# Editing a nanobody against a DUF2442 domain protein

A methionine lies among the small side chains of a β-strand surface on the target, a DUF2442 domain-containing protein from Pseudomonadota. The starting nanobody covered this surface with its three CDRs and part of its framework. All structures and binding outcomes described here were computed, not measured.

Target sequence: MCACSVLADWKLAVTFNDGLSGMVDMCTLVHQDNAGVFKPLRDVAFFESAYLEYGAVTWPNGADISPLAMYKAIKRDGIWQGDDELC

Starting nanobody: QVQLQESGGGLVQAGGSLRLSCAASGSISSYGYMGWYRQAPGKQREFVAISINRYEYYAGSVKGRFTISRDNAKNTVYLQMNSLEPEDTAVYYCNVLANLRQYWGQGTQVTVSA

Predicted structure:
Amino acid sequence: MCACSVLADWKLAVTFNDGLSGMVDMCTLVHQDNAGVFKPLRDVAFFESAYLEYGAVTWPNGADISPLAMYKAIKRDGIWQGDDELC
Amino acid sequence: QVQLQESGGGLVQAGGSLRLSCAASGSISSYGYMGWYRQAPGKQREFVAISINRYEYYAGSVKGRFTISRDNAKNTVYLQMNSLEPEDTAVYYCNVLANLRQYWGQGTQVTVSA
């Protein structure tokens, strides 16, 4: 992954090294009951502090997301997302 | 290198409309996405709209009033802004991912008077 831009509503735009781009919708992941290390991302300012570390989207508390899982979903659907019920 | 030029900003009364344009020039071998951000004085830059893949996505505060569109033949992205409110007053920045890199325009001022 070579680029990451923060959108709104817990969404990101990402681009992989082969030119594939897509959206990442983290709204369900962040708001589910067992959000774990992603719970601090409910704070919008903290979510907006996302950065790239070794090609993975990372937050200052060390939370990150697998680039491979994102890539597969984005290649198929144009978006990586969870269940829409929480958002 | 890729250069971005925004245009279409200005002064408008509340309820009015503006159309912003962002033209990309230079050697462009690939496109990722094109979008708009804005920054009001004393505030952080915020997301407005993006065109990515087959998706268009809007910030909640502008959804239904703003429309993003692209003309790939002209390497240009547009933002049609309708029903403008004083709270939309900001410098609007174009953001384009091209050639696997992010580019930002210098910004265009939009001022909405009551």

Numbering runs sequentially along each chain and follows no antibody scheme.

## Y55M and A59M

In CDR2, Y55 hydrogen-bonded to the backbone of target D77 and lay against G78 and I79, while A59 grazed target A8. With both changed to methionine, the modelled interaction got stronger, and the edits were kept.

M55 gave up the hydrogen bond but added target M23, whereas M59 remained peripheral. Nonpolar packing between M55 and target M23 is the likelier explanation, though neither edit was tried alone.

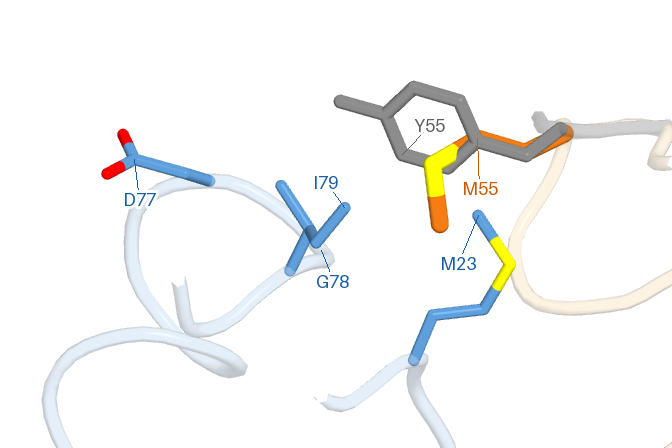
Y55M beside target M23, D77, G78 and I79, with the old side chain gray, the new one orange and target residues blue. In every panel, a dashed line is a polar contact in that particular model; only those that persist from model to model count as bonds in the text.

## I52H and Y57H

Also in CDR2, I52 covered target A13, S21, G22 and M23, and Y57 touched target A8, K11 and M23 while hydrogen-bonding to D9. The double histidine variant was predicted to bind far worse. It could not be placed reliably, so I can only suspect that histidine was too polar around target M23.

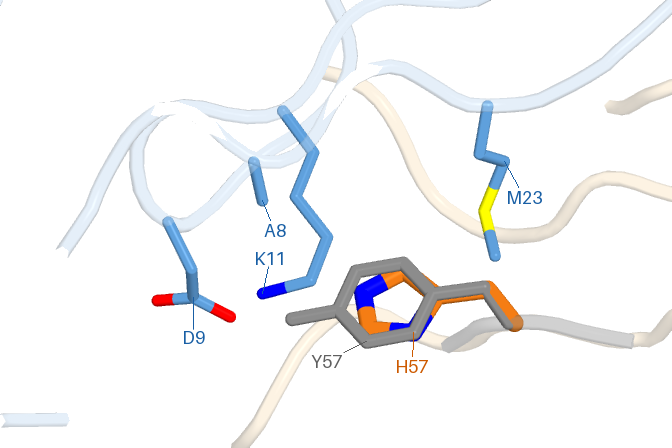
Y57H laid onto the earlier pose, near target A8, D9, K11 and M23.

## Y33W

Y33, in CDR1, hydrogen-bonded to target S5 and rested on A13. Computed binding went up with tryptophan, which was carried forward.

W33 spread across target A3, C4, S5, A13 and V14, probably because these strands leave room for a broad ring. Framework Y37 gained a hydrogen bond to target S5, while the binder's Q102 lost one.

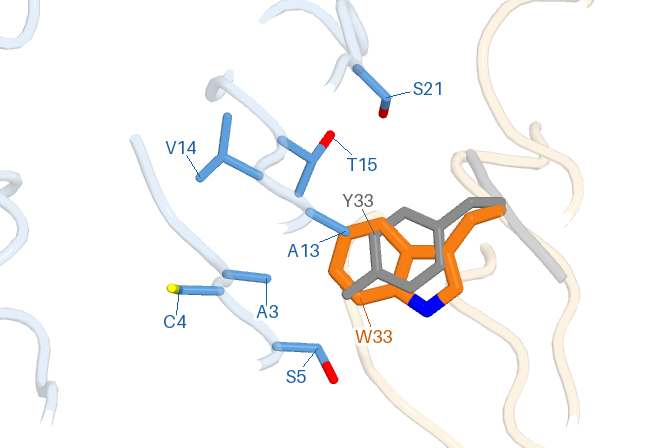
Y33W with target A3, C4, S5, A13 and V14.

## I52Y and Y57F

This variant put a ring at I52, over target A13 and S21 to M23, and removed the hydroxyl of Y57, the partner of target D9. It greatly underperformed the best design so far in silico. No dependable pose emerged, although crowding at position 52 and a missing hydrogen bond are both plausible.

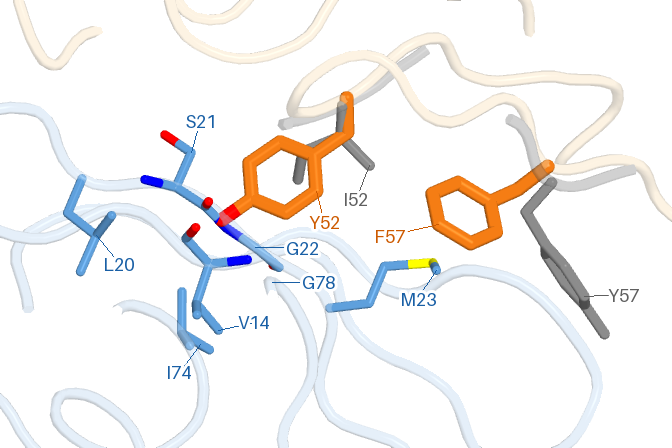
I52Y and Y57F laid onto the earlier pose, with target S21, G22 and M23.

## W33S and L100I

W33 spanned the target strands bearing S5 and A13, and L100 in CDR3 touched target C2 and N17. The pair of edits was predicted to be harmful.

S33 only brushed the surface, I100 shifted to target M1 and C2, and the binder's L97 traded target T15 for C4 and S5. Losing the ring's coverage probably outweighed these new contacts.

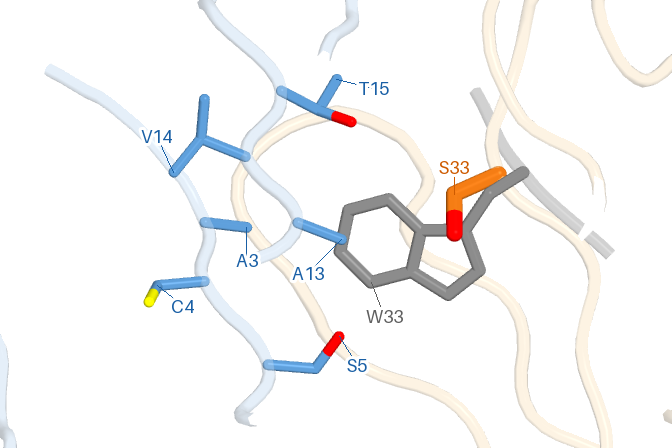
W33S with target A3, C4, S5, A13 and V14.

## G32V and L97G

G32 in CDR1 skimmed target S21, and L97 in CDR3 leaned on target T15. Computed binding fell sharply.

V32 pressed against target S21, but G97 held no lasting contact, and the binder's I52, M55 and Y57 each lost some packing. New hydrogen bonds to target S5 and S21 apparently could not offset that looser fit.

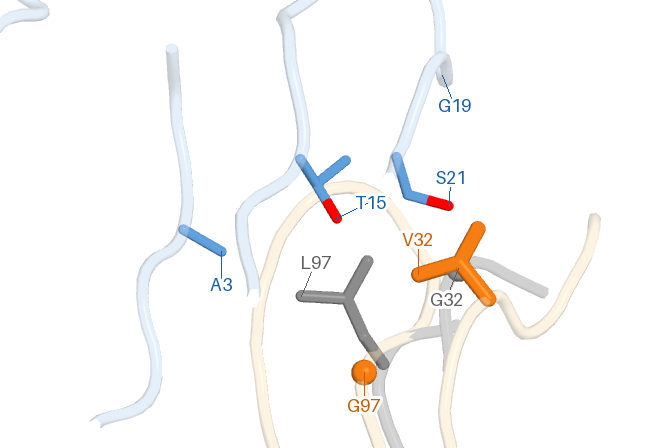
G32V and L97G with target A3, T15, G19 and S21.

## L100Y and Q102H

In CDR3, L100 lay against target C2 and N17, and Q102 hydrogen-bonded to the backbone of target C4. Replacing both made the modelled interaction much weaker.

Y100 met target C2, T15 and G19, while H102 made only glancing contacts. The lost backbone bond or the bulkier tyrosine could have been responsible.

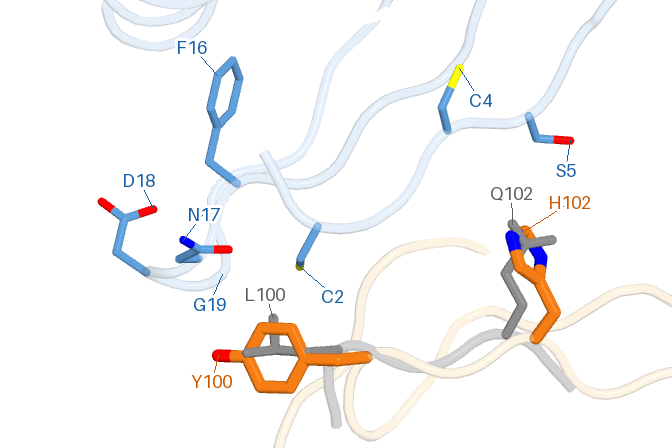
L100Y and Q102H with target C2, C4, S5, N17 and G19.

## I52Y and M55V

I52 and M55 shared target M23, with M55 also reaching target G78. This variant was predicted to bind much worse.

The nanobody shifted: Y52 kept only target S21, V55 came away, and W33 left target A3, C4 and S5 while gaining contacts at V14 and G22. Tyrosine may have been too large for its place, and valine too short.

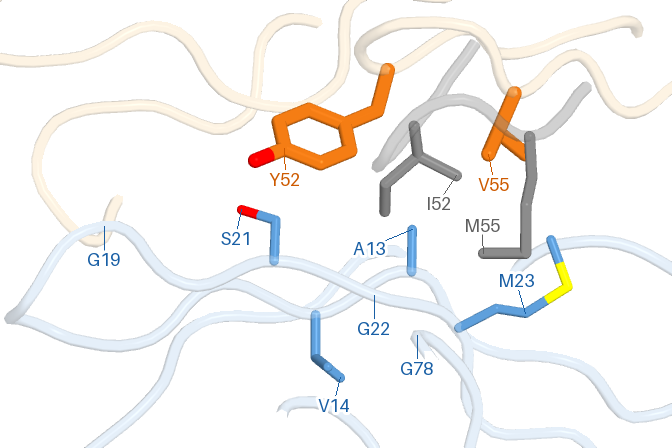
I52Y and M55V with target A13, S21, G22, M23 and G78.

## E56I and L97V

E56 in CDR2 had no consistent partner, and L97 touched target T15. The variant outperformed the best design so far in silico and replaced it.

V97 touched target A3 as well as T15, while target S21 gained a hydrogen bond from the binder's G32 backbone and packing from N53. The shorter valine may have let the loops settle closer. I56 stayed off the target, so contacts cannot explain any share it had.

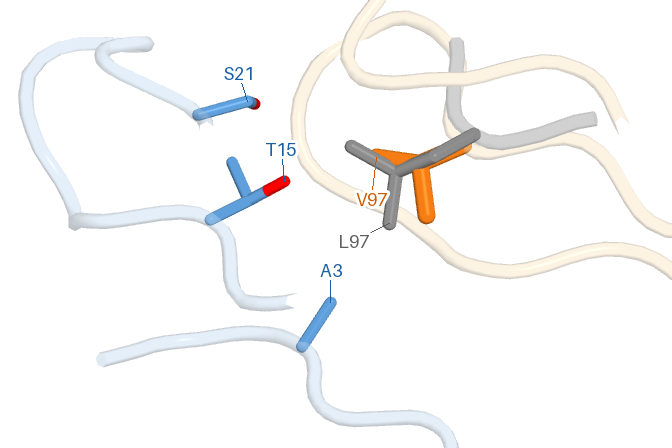
L97V with target A3, T15 and S21.

## W33N and Y57F

W33 covered the patch around target S5 and A13, and Y57 now hydrogen-bonded to both target D9 and K11. With these edits, computed binding went down.

N33 bonded to target T15 and S21, and F57 lay against target L7, A8, K11 and M23 without hydrogen bonds. Each position seems to have traded away the kind of contact that suited it.

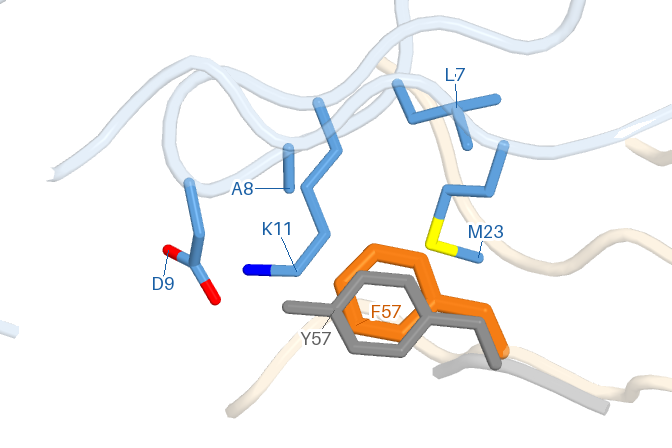
Y57F with target L7, A8, D9, K11 and M23.

## N53S and Y57W

N53 in CDR2 hydrogen-bonded to the backbone of target S21, and Y57 bridged target D9 and K11. Together the edits were predicted to be very harmful.

S53 scarcely reached the target, W57 touched only target K11, and the G32 backbone bond disappeared. Losing polar anchors at both sites probably accounted for the drop.

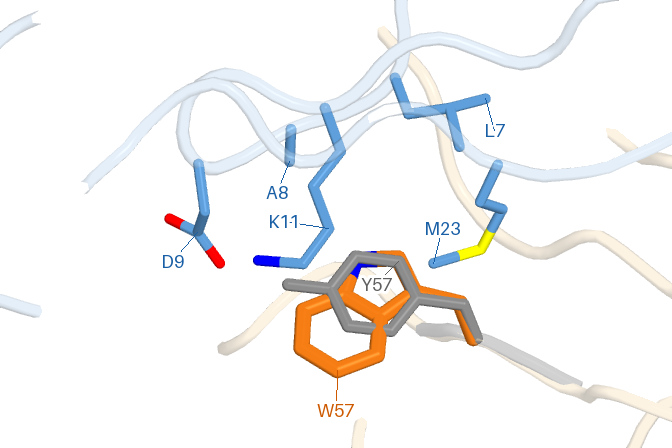
Y57W with target L7, A8, D9, K11 and M23.

## I52L and N95E

I52 reached from target A13 to M23, while N95 in CDR3 only grazed target S5. The modelled interaction got weaker.

L52 lost target M23. E95 and Q102 bonded to target S5, but Y37 no longer did, and G32 released target S21. The new bonds thus appear to have replaced old ones without making up for lost packing.

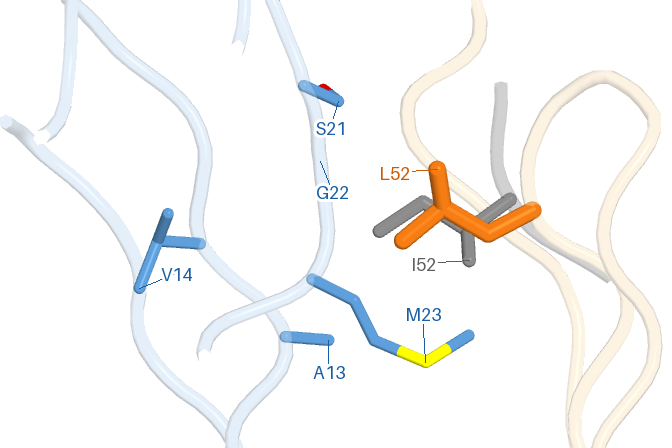
I52L with target A13, S21, G22 and M23.

## L100Q

L100 sat against target C2 and N17. Glutamine was predicted to be harmless, leaving computed binding about level, and was not adopted.

Q100 touched target C2 and G19, although the binder's G32 bond and the contact of V97 with target A3 lapsed. This position apparently did not require a nonpolar side chain.

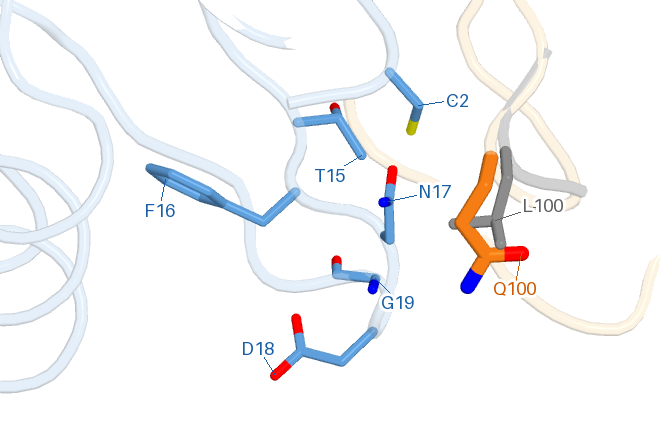
L100Q with target C2, N17 and G19.

## I52L

Here I52, which covered target A13, S21, G22 and M23, was edited alone. The leucine variant was predicted to bind worse.

L52 again missed target M23, while G32 and N53 lost contacts with target S21, and M55 with target G78. Since the two side chains are the same size, isoleucine's branching probably mattered.

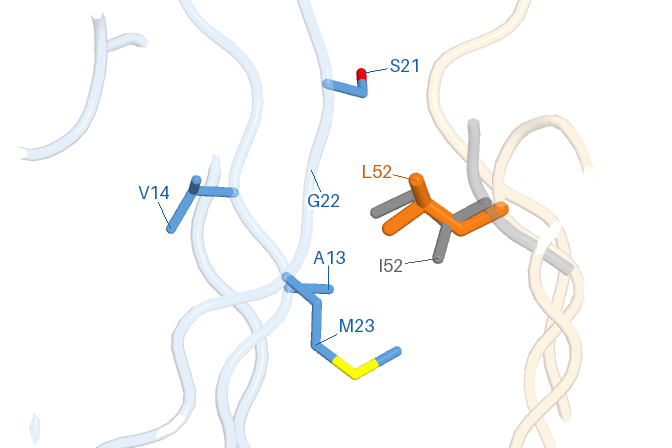
I52L with target A13, V14, S21, G22 and M23.

## G32D and L100D

G32 bonded through its backbone to target S21, and L100 touched target C2 and N17. With aspartate at both, computed binding dropped steeply.

D32 met target T15, which the binder's V97 lost, and D100 kept only target C2. Partly burying charges without compensating partners was a likely cost.

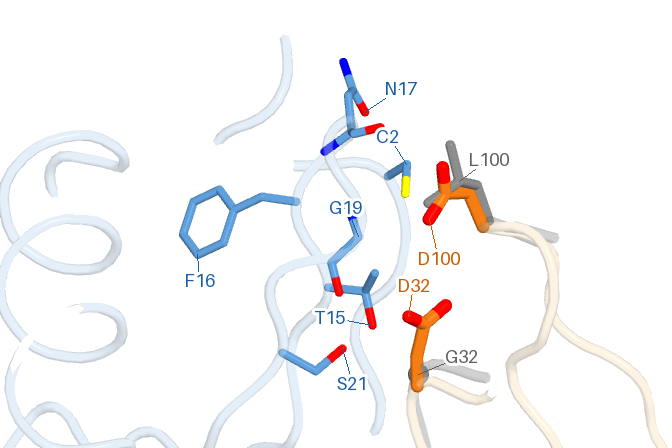
G32D and L100D with target C2, T15, N17 and S21.

## Y57L and N95D

Y57 held target D9 and K11, while N95 lay just within reach of target S5. This variant underperformed in silico by a wide margin.

L57 touched target L7, K11 and M23 but offered no hydrogen bonds. D95, like E95 earlier, bonded to target S5 as Y37 let go, and contacts with target S21 thinned. Either disturbance could have contributed.

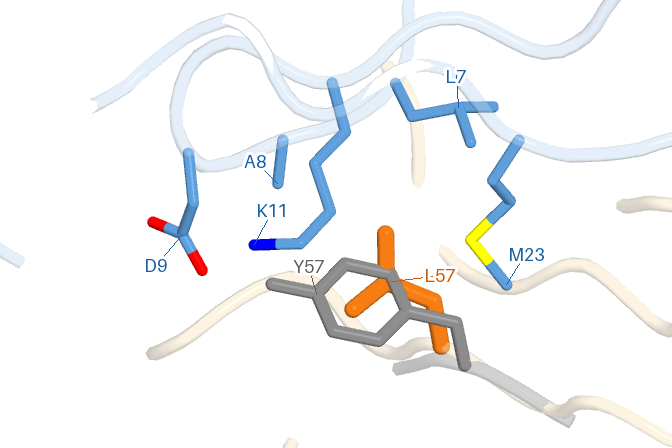
Y57L with target L7, D9, K11 and M23.

## N53V and Y57W

N53 bonded to the backbone of target S21, and Y57 engaged target D9, K11 and M23. The edits weakened the modelled interaction.

V53 touched target S21 without bonding, and W57 bonded to target D9 but not K11. Both W57 and I52 missed target M23, suggesting that tryptophan could not reproduce tyrosine's fit.

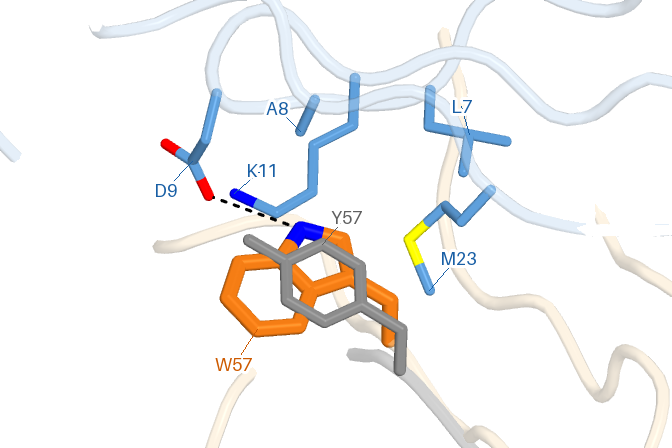
Y57W with target A8, D9, K11 and M23.

## G32S and I52R

G32 and I52 both met target S21, with I52 also covering target A13, G22 and M23. The variant was predicted to bind far worse. Without a trustworthy pose there were no contacts to interpret, but a long, charged arginine seems ill suited to that uncharged patch.

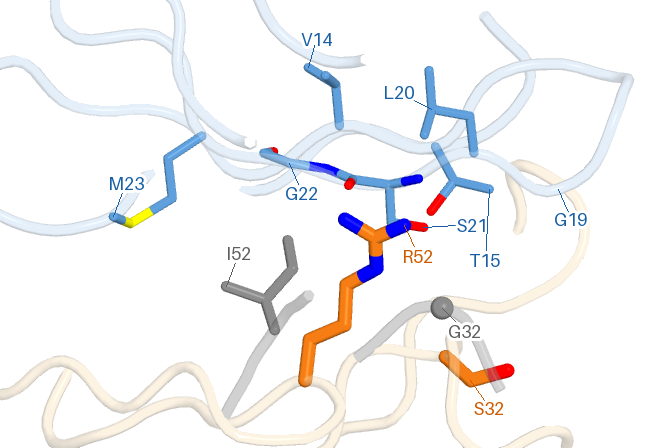
I52R and G32S laid onto the earlier pose, near target T15, S21, G22 and M23.

## The final design and what the target asks for

The best design overall carried Y33W, Y55M, E56I, A59M and L97V. It was predicted to bind far better than the starting nanobody, with a confidently modelled interface.

Final sequence: QVQLQESGGGLVQAGGSLRLSCAASGSISSYGWMGWYRQAPGKQREFVAISINRMIYYMGSVKGRFTISRDNAKNTVYLQMNSLEPEDTAVYYCNVVANLRQYWGQGTQVTVSA

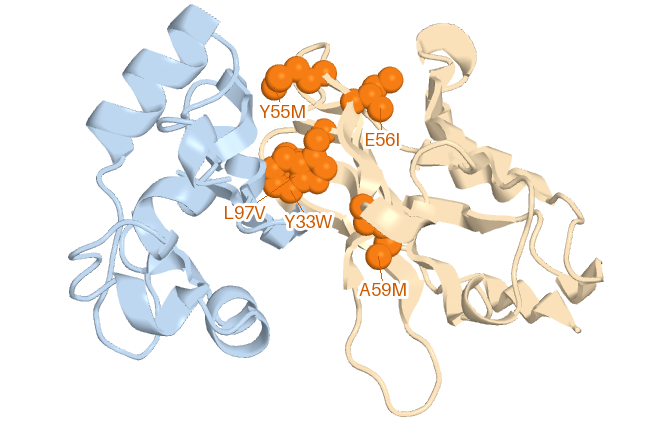
The whole final complex, with the target pale blue, the binder pale orange and side chains that differ from the start as orange spheres.

The predictions favor a broad aromatic ring at binder position 33, across the target's strands, and isoleucine at 52, reaching target M23. Single edits support both choices. Paired edits also point to a flexible methionine at 55, a compact valine at 97 and a tyrosine at 57, which combines packing with hydrogen bonds to target D9 and K11.

Around these, the favored design keeps G32 and N53 bonded to target S21, Y37 bonded to target S5 and V6, and the nonpolar F47 and I50 against target L7. Position 100 accepts leucine or glutamine. With the caution that most came in pairs, the edits the predictions disfavor are bulky or charged residues at 52, small ones at 33, replacements for G32 or Y57, and acidic side chains at 95 or 100.